Variants of a minibinder against the thiosulfate oxidation carrier protein SoxY

The binder covers a surface formed by two β-strands, their neighbouring loops and a short helical turn on SoxY from Bacteria candidate phyla. Every structure and binding outcome described here is a computational prediction, not a measurement.

Target sequence: MAGRGGDRDVTRRSMLGAFGAAGVAAVAGGALGLGGVRAAAAQTLGQNEPLDAALKRVFGGRPMKDGSGMVKLDVPLIAENGSVVPVSVEVSTPMTPQSYVKHIYIVADKNRIPIVTRVALTPDSGQAYMGANIRLGETTDVRAVVEQSDGTLLAVKREVKVTVGGCGG

Starting 79-residue binder: SMEGEANDPEIKIKVSPENDKASVYLLEDGKLKKIAVIEFAGLDKDYYDEDEEYAIEVVKRFINKKTGKVYDVKIRRIN

Here is the predicted structure of the unmutated complex.
């Protein structure tokens, strides 16, 4: 009898801390044995939602300051193939235990799932940088949102024009 | 699926596809030190077509401040 109890294991995973990281609970990804397992199981970084809802959910209404003096967002002006759009983000700041870039987010304003990816950094990361190949469904602003260790948000954005025929749009 | 690769064996990558994240560590003096966590948009089938191929690739460069050594890491998630 295939899949009865096994198929429901997925829902069990989201509800029960005991099996939070299925099969790896004993190895204790950083979430094992700490309160973080529930947060990881219950929260998805990106989900299908309007842009404003995504920003409120992730950033909690914190103001976003203009990052153009510190954050360099590199994207093409025109993406002929919206399925593979190169993005890079570099933040001009020292990375020290007392002051560092904690997160770099990439947001695609008009994607069905606007919060595309997040890189969490530590002071030991050496450089506040990330690169990505992302998918854009249509012409949209792409923004980098940088969260500093003190909770300050810096944002920059650029419009990327997507030629008709991008996948998944 | 989720795959990680690095240009140096001192980088260790732990992928967790069910949580849409990968953790990146530097092995230094026999000790693993976490240097990044990469998270991707979730893949809930209510939000994505199951038959649609969707790949996101994140590249991160790390520089060891003590040695000046440069590491490149690539994490790729495929729908």
């Amino acid at each position: 009898m295939a899949g009865r109890g096994g198929d429901r294991d997925v829902t069990r995973r989201s509800m029960l801390g005991a099996f939070g990281a299925a099969g790896v609970a004993a190895v204790a990804g950083g979430a094992l044995g700490l309160g973080g397992v529930r947060a990881a199981a219950a929260q998805t970084l990106g989900q299908n939602e309007p842009l404003d809802a995504a920003l409120k959910r992730v950033f909690g209404g914190r103001p976003m300051k203009d990052g153009s003096g510190m954050v360099k967002l590199d994207v093409p002006l025109i993406a002929e193939n919206g399925s593979v759009v190169p993005v890079s983000v570099e933040v001009s700041t020292p990375m020290t235990p007392q002051s560092y870039v904690k997160h770099i987010y990439i947001v695609a304003d008009k994607n069905r799932i606007p919060i595309v990816t997040r890189v969490a950094l530590t002071p030991d990361s050496g450089q506040a940088y990330m690169g990505a190949n992302i998918r854009l469904g249509e012409t949209t602003d792409v923004r980098a949102v940088v969260e500093q260790s003190d909770g300050t948000l810096l944002a920059v954005k650029r419009e990327v024009k997507v030629t008709v025929g991008g996948c998944g749009g | 699926s989720m795959e990680g690769e690095a240009n140096d064996p001192e980088i260790k990558i732990k992928v967790s596809p069910e949580n849409d994240k990968a953790s990146v560590y530097l092995l230094e003096d026999g000790k693993l030190k976490k240097i990044a966590v990469i998270e991707f948009a979730g893949l809930d089938k209510d939000y994505y077509d199951e038959d649609e191929e969707y790949a996101i690739e994140v590249v991160k460069r790390f520089i060891n401040k003590k040695t000046g050594k440069v590491y490149d890491v690539k994490i790729r998630r495929i729908n």

Each candidate is made from and compared with the baseline, the best design so far. Its edits carry forward only if it becomes the baseline. Residues belong to the binder unless assigned to the target.

1. With K21Y in strand 3 and I35R in strand 4, the candidate ranks worse. Tyr21 gains a hydrogen bond to target Arg4, while Arg35 repeats the contacts of Ile35 with target Asp124 and Ser125. The binder shifts, but these contacts do not explain the decline.

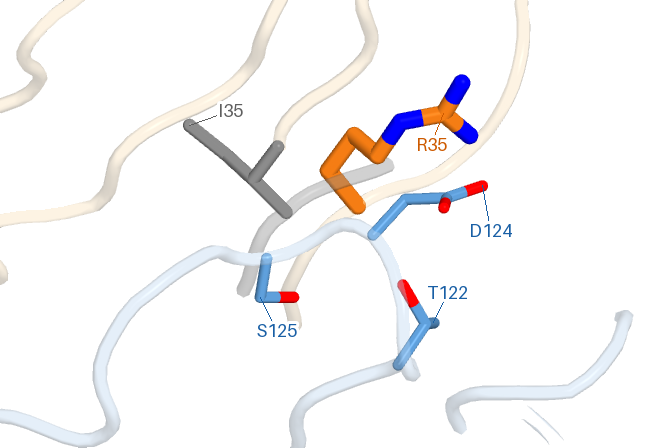
I35R beside target Thr122, Asp124 and Ser125, with the old side chain gray, the new one orange and target residues blue. Each close-up shows one of several predicted models, with close polar atoms joined by dashes; some don't hold up in repeat predictions, and the text doesn't count them.

2. The loop edits E18D and E52D leave computed binding essentially unchanged. Position 18 has no stable target contact, and the shorter Asp52 gives up only glancing contact with target Arg135, Cys167 and Gly168, so little appears to be lost.

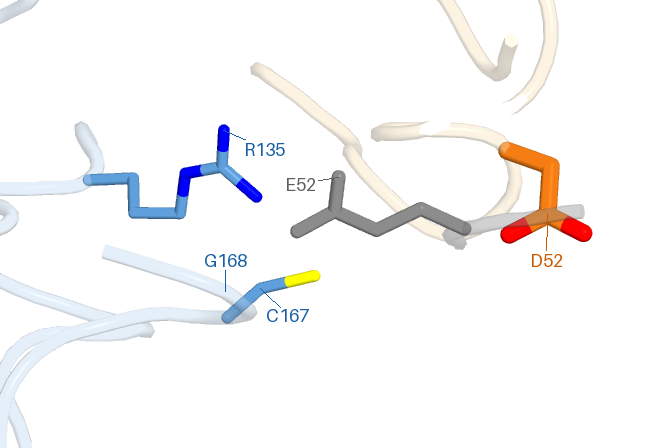
E52D near target Arg135, Cys167 and Gly168.

3. Pairing S16D in strand 2 with F40E in strand 4 scores above the baseline. Phe40 only grazes the target, whereas Glu40 hydrogen-bonds to target Thr117; position 16 stays out of contact. The binder moves, losing contacts at Ile38, Tyr54 and Glu57. The new bond may help, although neither edit is isolated. Both carry forward.

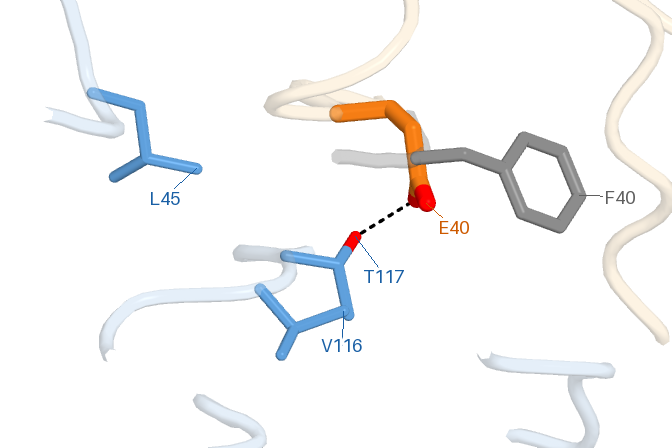
F40E with target Leu45, Val116 and Thr117.

4. Combining E40G with the loop edits D46K and Y47Q gives a poorer predicted binder. Gly40 loses the bond to target Thr117. Tyr47 rests against target Ile113 and hydrogen-bonds to target Arg135, whereas Gln47 bonds to the backbone of target Gly46. Position 46 makes no lasting contact. Losing the aromatic ring plausibly contributes, but the binder also shifts and sheds packing at Lys33 and Ile35.

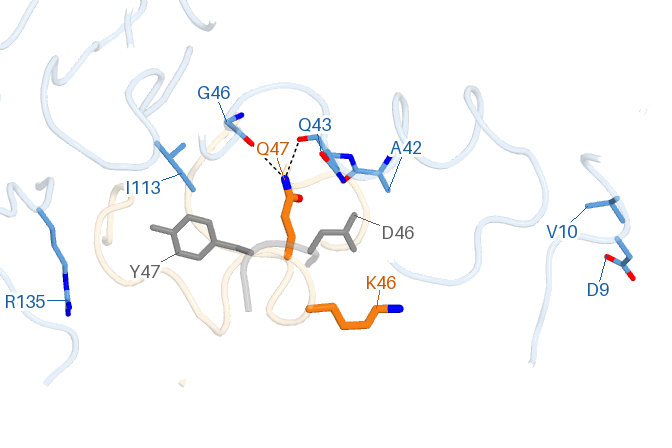
Y47Q and D46K with target residues including Gly46, Ile113 and Arg135.

5. With the loop edit G42P and the strand 5 edits V59F and K60L, computed binding goes up. Pro42 newly meets target Gly46. Where Val59 makes marginal contact, Phe59 lies along target Gly131 to Asn133 and pairs backbones with Gly131. Leu60 keeps the lysine's packing against target Val119 and Met130, a nonpolar patch that probably prefers an uncharged partner. In the shifted pose, Glu57 regains its backbone bond to target Asn133 and Glu52 forms a salt bridge with target Arg135, while Glu40 loses its hydrogen bond. The edits' effects cannot be separated, and all carry forward.

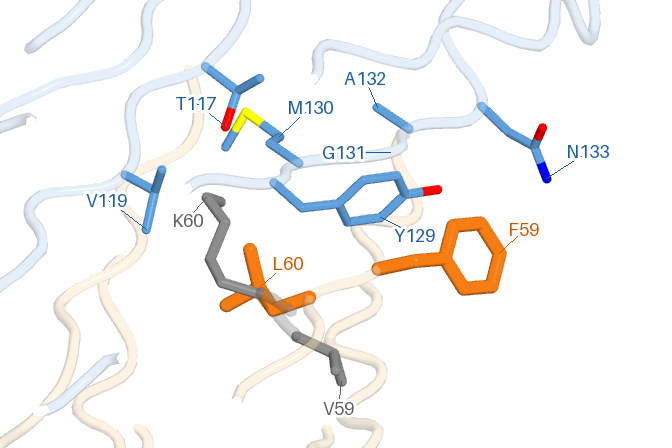
K60L and V59F with target residues including Val119, Met130, Gly131 and Asn133.

6. The candidate with A6Q in strand 1 and L32Y in strand 4 scores below the baseline. Neither position engages the target before or after. An altered pose brings Glu28 near target Asp124, suggesting charge repulsion, although Lys33 gains a salt bridge to the same residue.

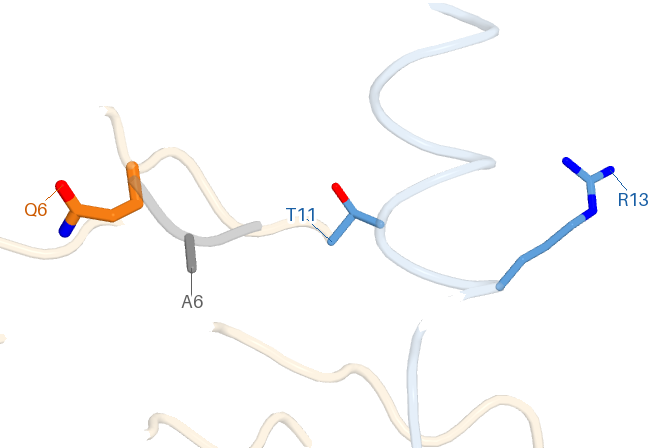
A6Q with target Thr11 and Arg13.

7. L32V and E52W together rank about level with the baseline. Val32 stays off the interface, and Trp52 replaces the salt bridge to target Arg135 with packing. An aromatic ring can interact favorably with arginine, which may offset the lost charge pair.

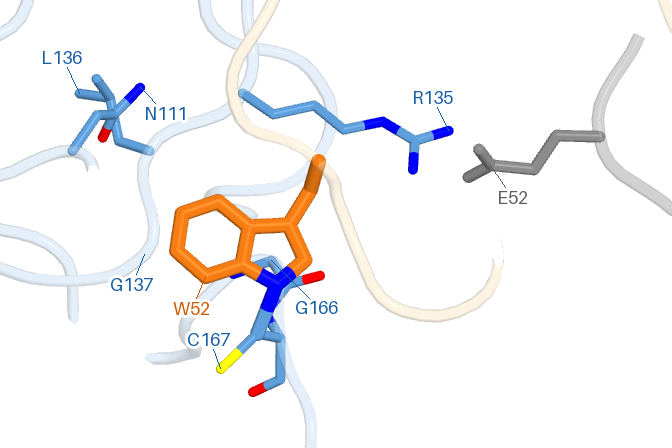
E52W near target Asn111, Arg135 and Cys167, with the old binder laid onto the new pose.

8. I38Y and E39T in strand 4, with the loop edit Y54M, make little difference to computed binding. Packing at position 38 moves from target Val119 to Thr117. Thr39 exchanges the salt bridge to target Arg118 for a hydrogen bond but keeps their backbone pairing, which may matter more. Position 54 remains unengaged.

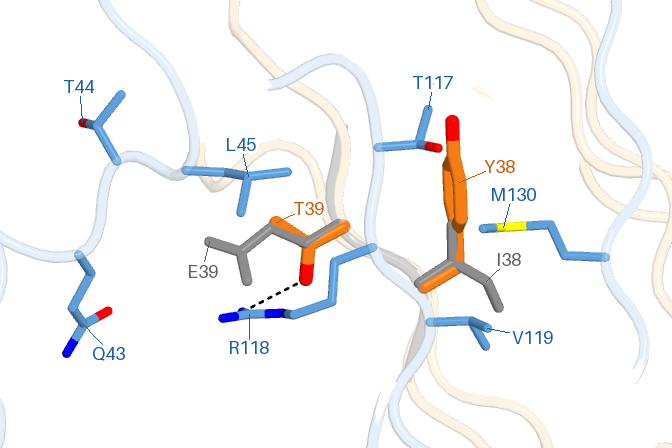
E39T and I38Y with target residues including Leu45, Thr117, Arg118 and Val119.

9. E52D, with I78S in strand 6, scores on a par with the baseline. The shorter acid still forms a salt bridge with target Arg135, and neither residue at position 78 holds a target contact.

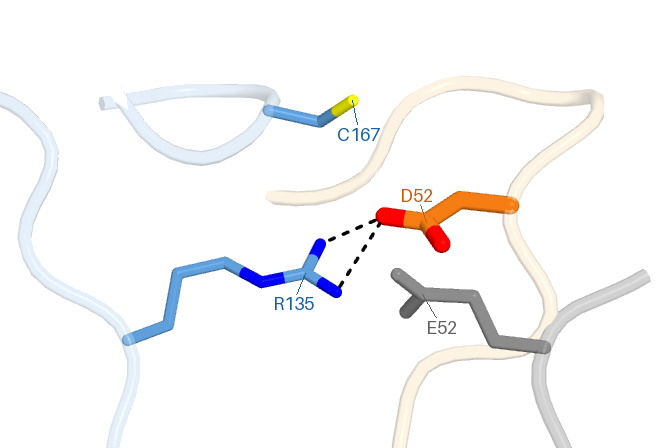
E52D near target Arg135 and Cys167, with the old binder superimposed on the new pose.

10. I13E in strand 2 and V37Y in strand 4 yield a far poorer predicted binder. Tyr37 keeps the backbone bond to target Ala120, and position 13 has no stable partner, so local contacts do not explain the drop. The binder shifts and Val58 leaves target Met130; a disturbed binder fold is one possible cause.

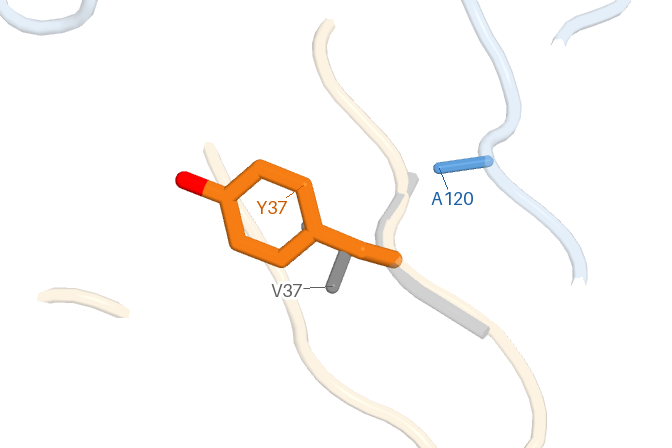
V37Y beside target Ala120.

11. With I35T, E39L and the loop edit D44A, computed binding goes down. Thr35 loses the backbone bond to target Ser125, and Ala44 loses contact with target Ile113. Leu39 keeps neither the salt bridge nor the backbone pairing with target Arg118. Because Thr39 keeps that pairing and is tolerated, its loss is a plausible contributor.

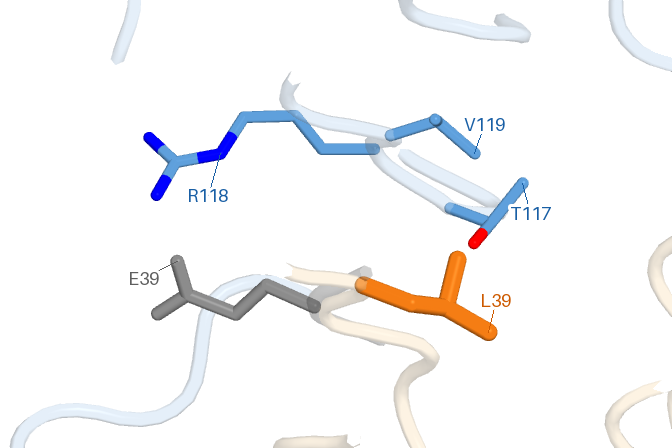
E39L with target Thr117, Arg118 and Val119, the old binder overlaid on the new pose.

12. The loop edit N7D, combined with I38V, ranks about the same as the baseline. Position 7 remains without a partner, and the smaller Val38 still reaches target Val119, suggesting that isoleucine's extra carbon is dispensable.

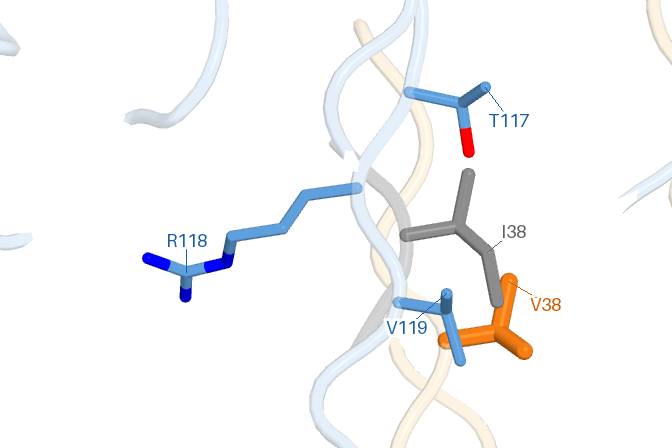
I38V beside target Thr117, Arg118 and Val119.

13. After G4A in strand 1 and P9E in the following loop, computed binding holds steady. The pose changes, but neither position makes persistent target contact in either design.

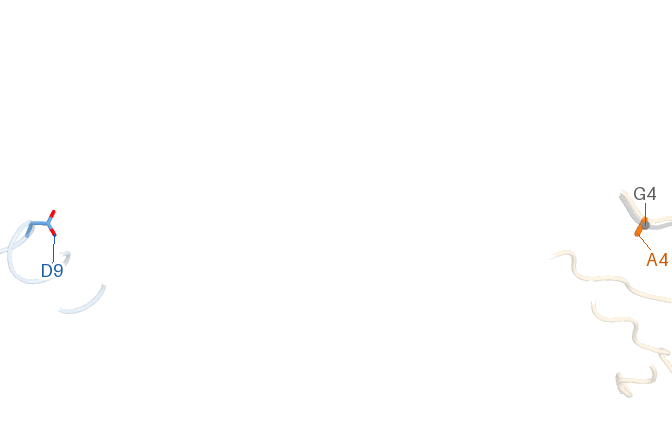
G4A with target Asp9.

14. K14E in strand 2 and F59H give a comparable predicted binder. Position 14 stays uninvolved. His59 retains the backbone bond and packing with target Gly131, trading contact with target Ala132 and Asn133 for Tyr129. Either flat ring seems acceptable here.

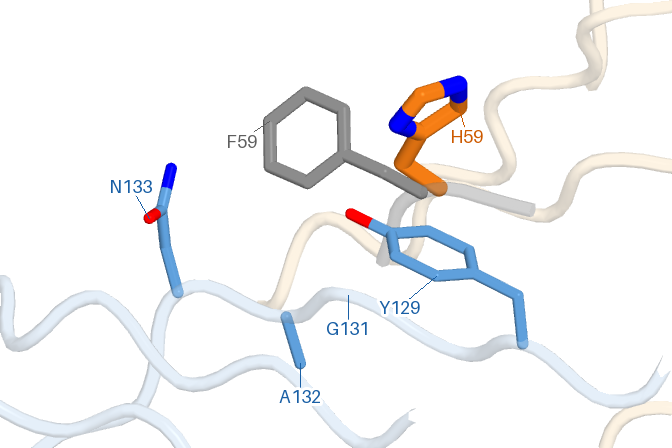
F59H with target Tyr129, Gly131, Ala132 and Asn133.

15. The candidate carrying A6E, L27V in strand 3 and F62Y in strand 5 ranks far worse. Positions 6 and 27 remain off the interface, and Tyr62 meets target Ser125 as Phe62 does. However, Val58 and Leu60 leave target Met130, and Ile63 loses its backbone bond to target Ser125. Strand 5 appears to loosen, though no single edit can be blamed.

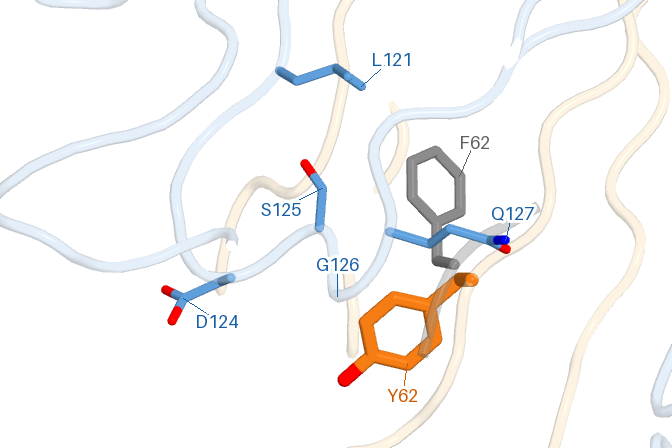
F62Y among target Leu121 and Asp124 to Gln127.

16. With E40F and I78S, the candidate ranks better. Phe40, like Glu40 in this baseline, only brushes target Leu45, Val116 and Thr117, and Ser78 makes no contact. Elsewhere, Lys33 gains a salt bridge to target Asp124 and Tyr54 meets target Arg135. Since I78S accompanies no change in candidate 9, E40F is the likelier cause, perhaps because it removes a charge whose hydrogen bond is already gone. Both edits carry forward.

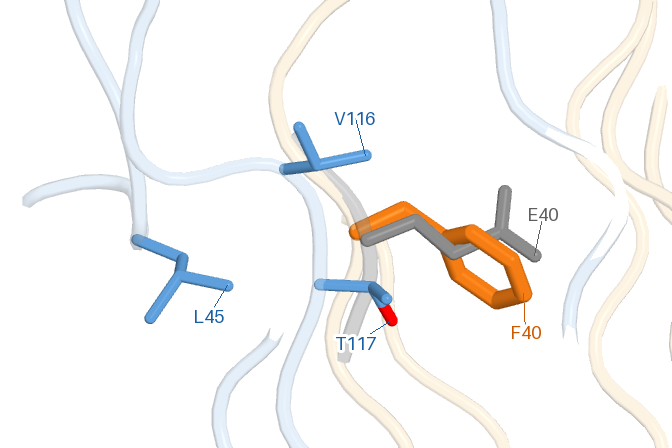
E40F with target Leu45, Val116 and Thr117.

17. E52D, with A55E and L60K in strand 5, scores far below the baseline. Asp52 loses the bridge to target Arg135, and Glu55 loses a faint contact with target Asn133. Lys60 abandons target Val119 and Met130 for the backbone of target Gln127, while Ile56, Val58 and Ile63 also lose contacts. E52D is tolerated earlier, so the new charges on strand 5 are the stronger suspects.

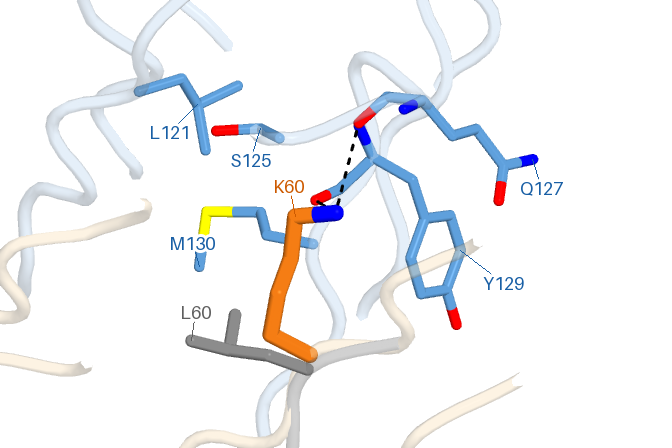
L60K near target Gln127, Tyr129 and Met130, with the old binder laid onto the new pose.

18. The strand 5 edits I56E and I63Q leave the ranking about unchanged. Packing against target Val116, Gly126 and Gln127 is lost, but Gln63 keeps the backbone bond to target Ser125. New contacts from Tyr48 to target Arg135 and from Lys65 to target Gly126 may compensate.

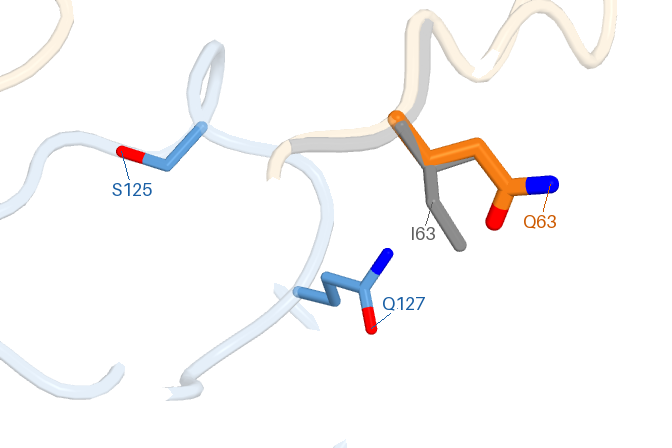
I63Q beside target Ser125 and Gln127, with the old binder superimposed on the new pose.

Candidate 16 is the best design overall. It carries S16D, G42P, V59F, K60L and I78S, with position 40 back at phenylalanine. It ranks far better than the start, and its interface is predicted with confidence.

Final sequence: SMEGEANDPEIKIKVDPENDKASVYLLEDGKLKKIAVIEFAPLDKDYYDEDEEYAIEVFLRFINKKTGKVYDVKIRRSN

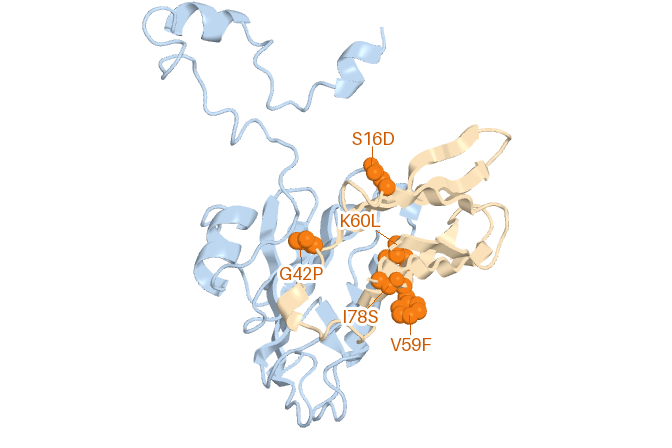
The final complex, with the target pale blue, the binder pale orange and side chains that differ from the start as orange spheres.

The predictions favor a binder that pairs backbones with both target strands: Val37, Glu39 and Ala41 with target Ala120, Arg118 and Val116, and Glu57 and Phe59 with target Asn133 and Gly131. Ile63 extends this bonding to target Ser125. Nonpolar Val58 and Leu60 suit the patch around target Met130, position 59 accepts phenylalanine or histidine, and position 39 accepts glutamate or threonine opposite target Arg118. At the rim, the favored design matches charges, with Lys33 at target Asp124, Asp44 and Asp46 at target Arg112, and Glu52 joining Tyr47 at target Arg135.

Positions 38, 52, 56 and 63 tolerate the substitutions tried in at least one setting. Although grouped edits limit attribution, the predictions argue against new charges at positions 55 and 60, leucine at 39 and loss of the Tyr47 ring. They also argue against combinations, even outside the contact surface, that pull strand 5 off target Met130, a loss shared by all the largest declines.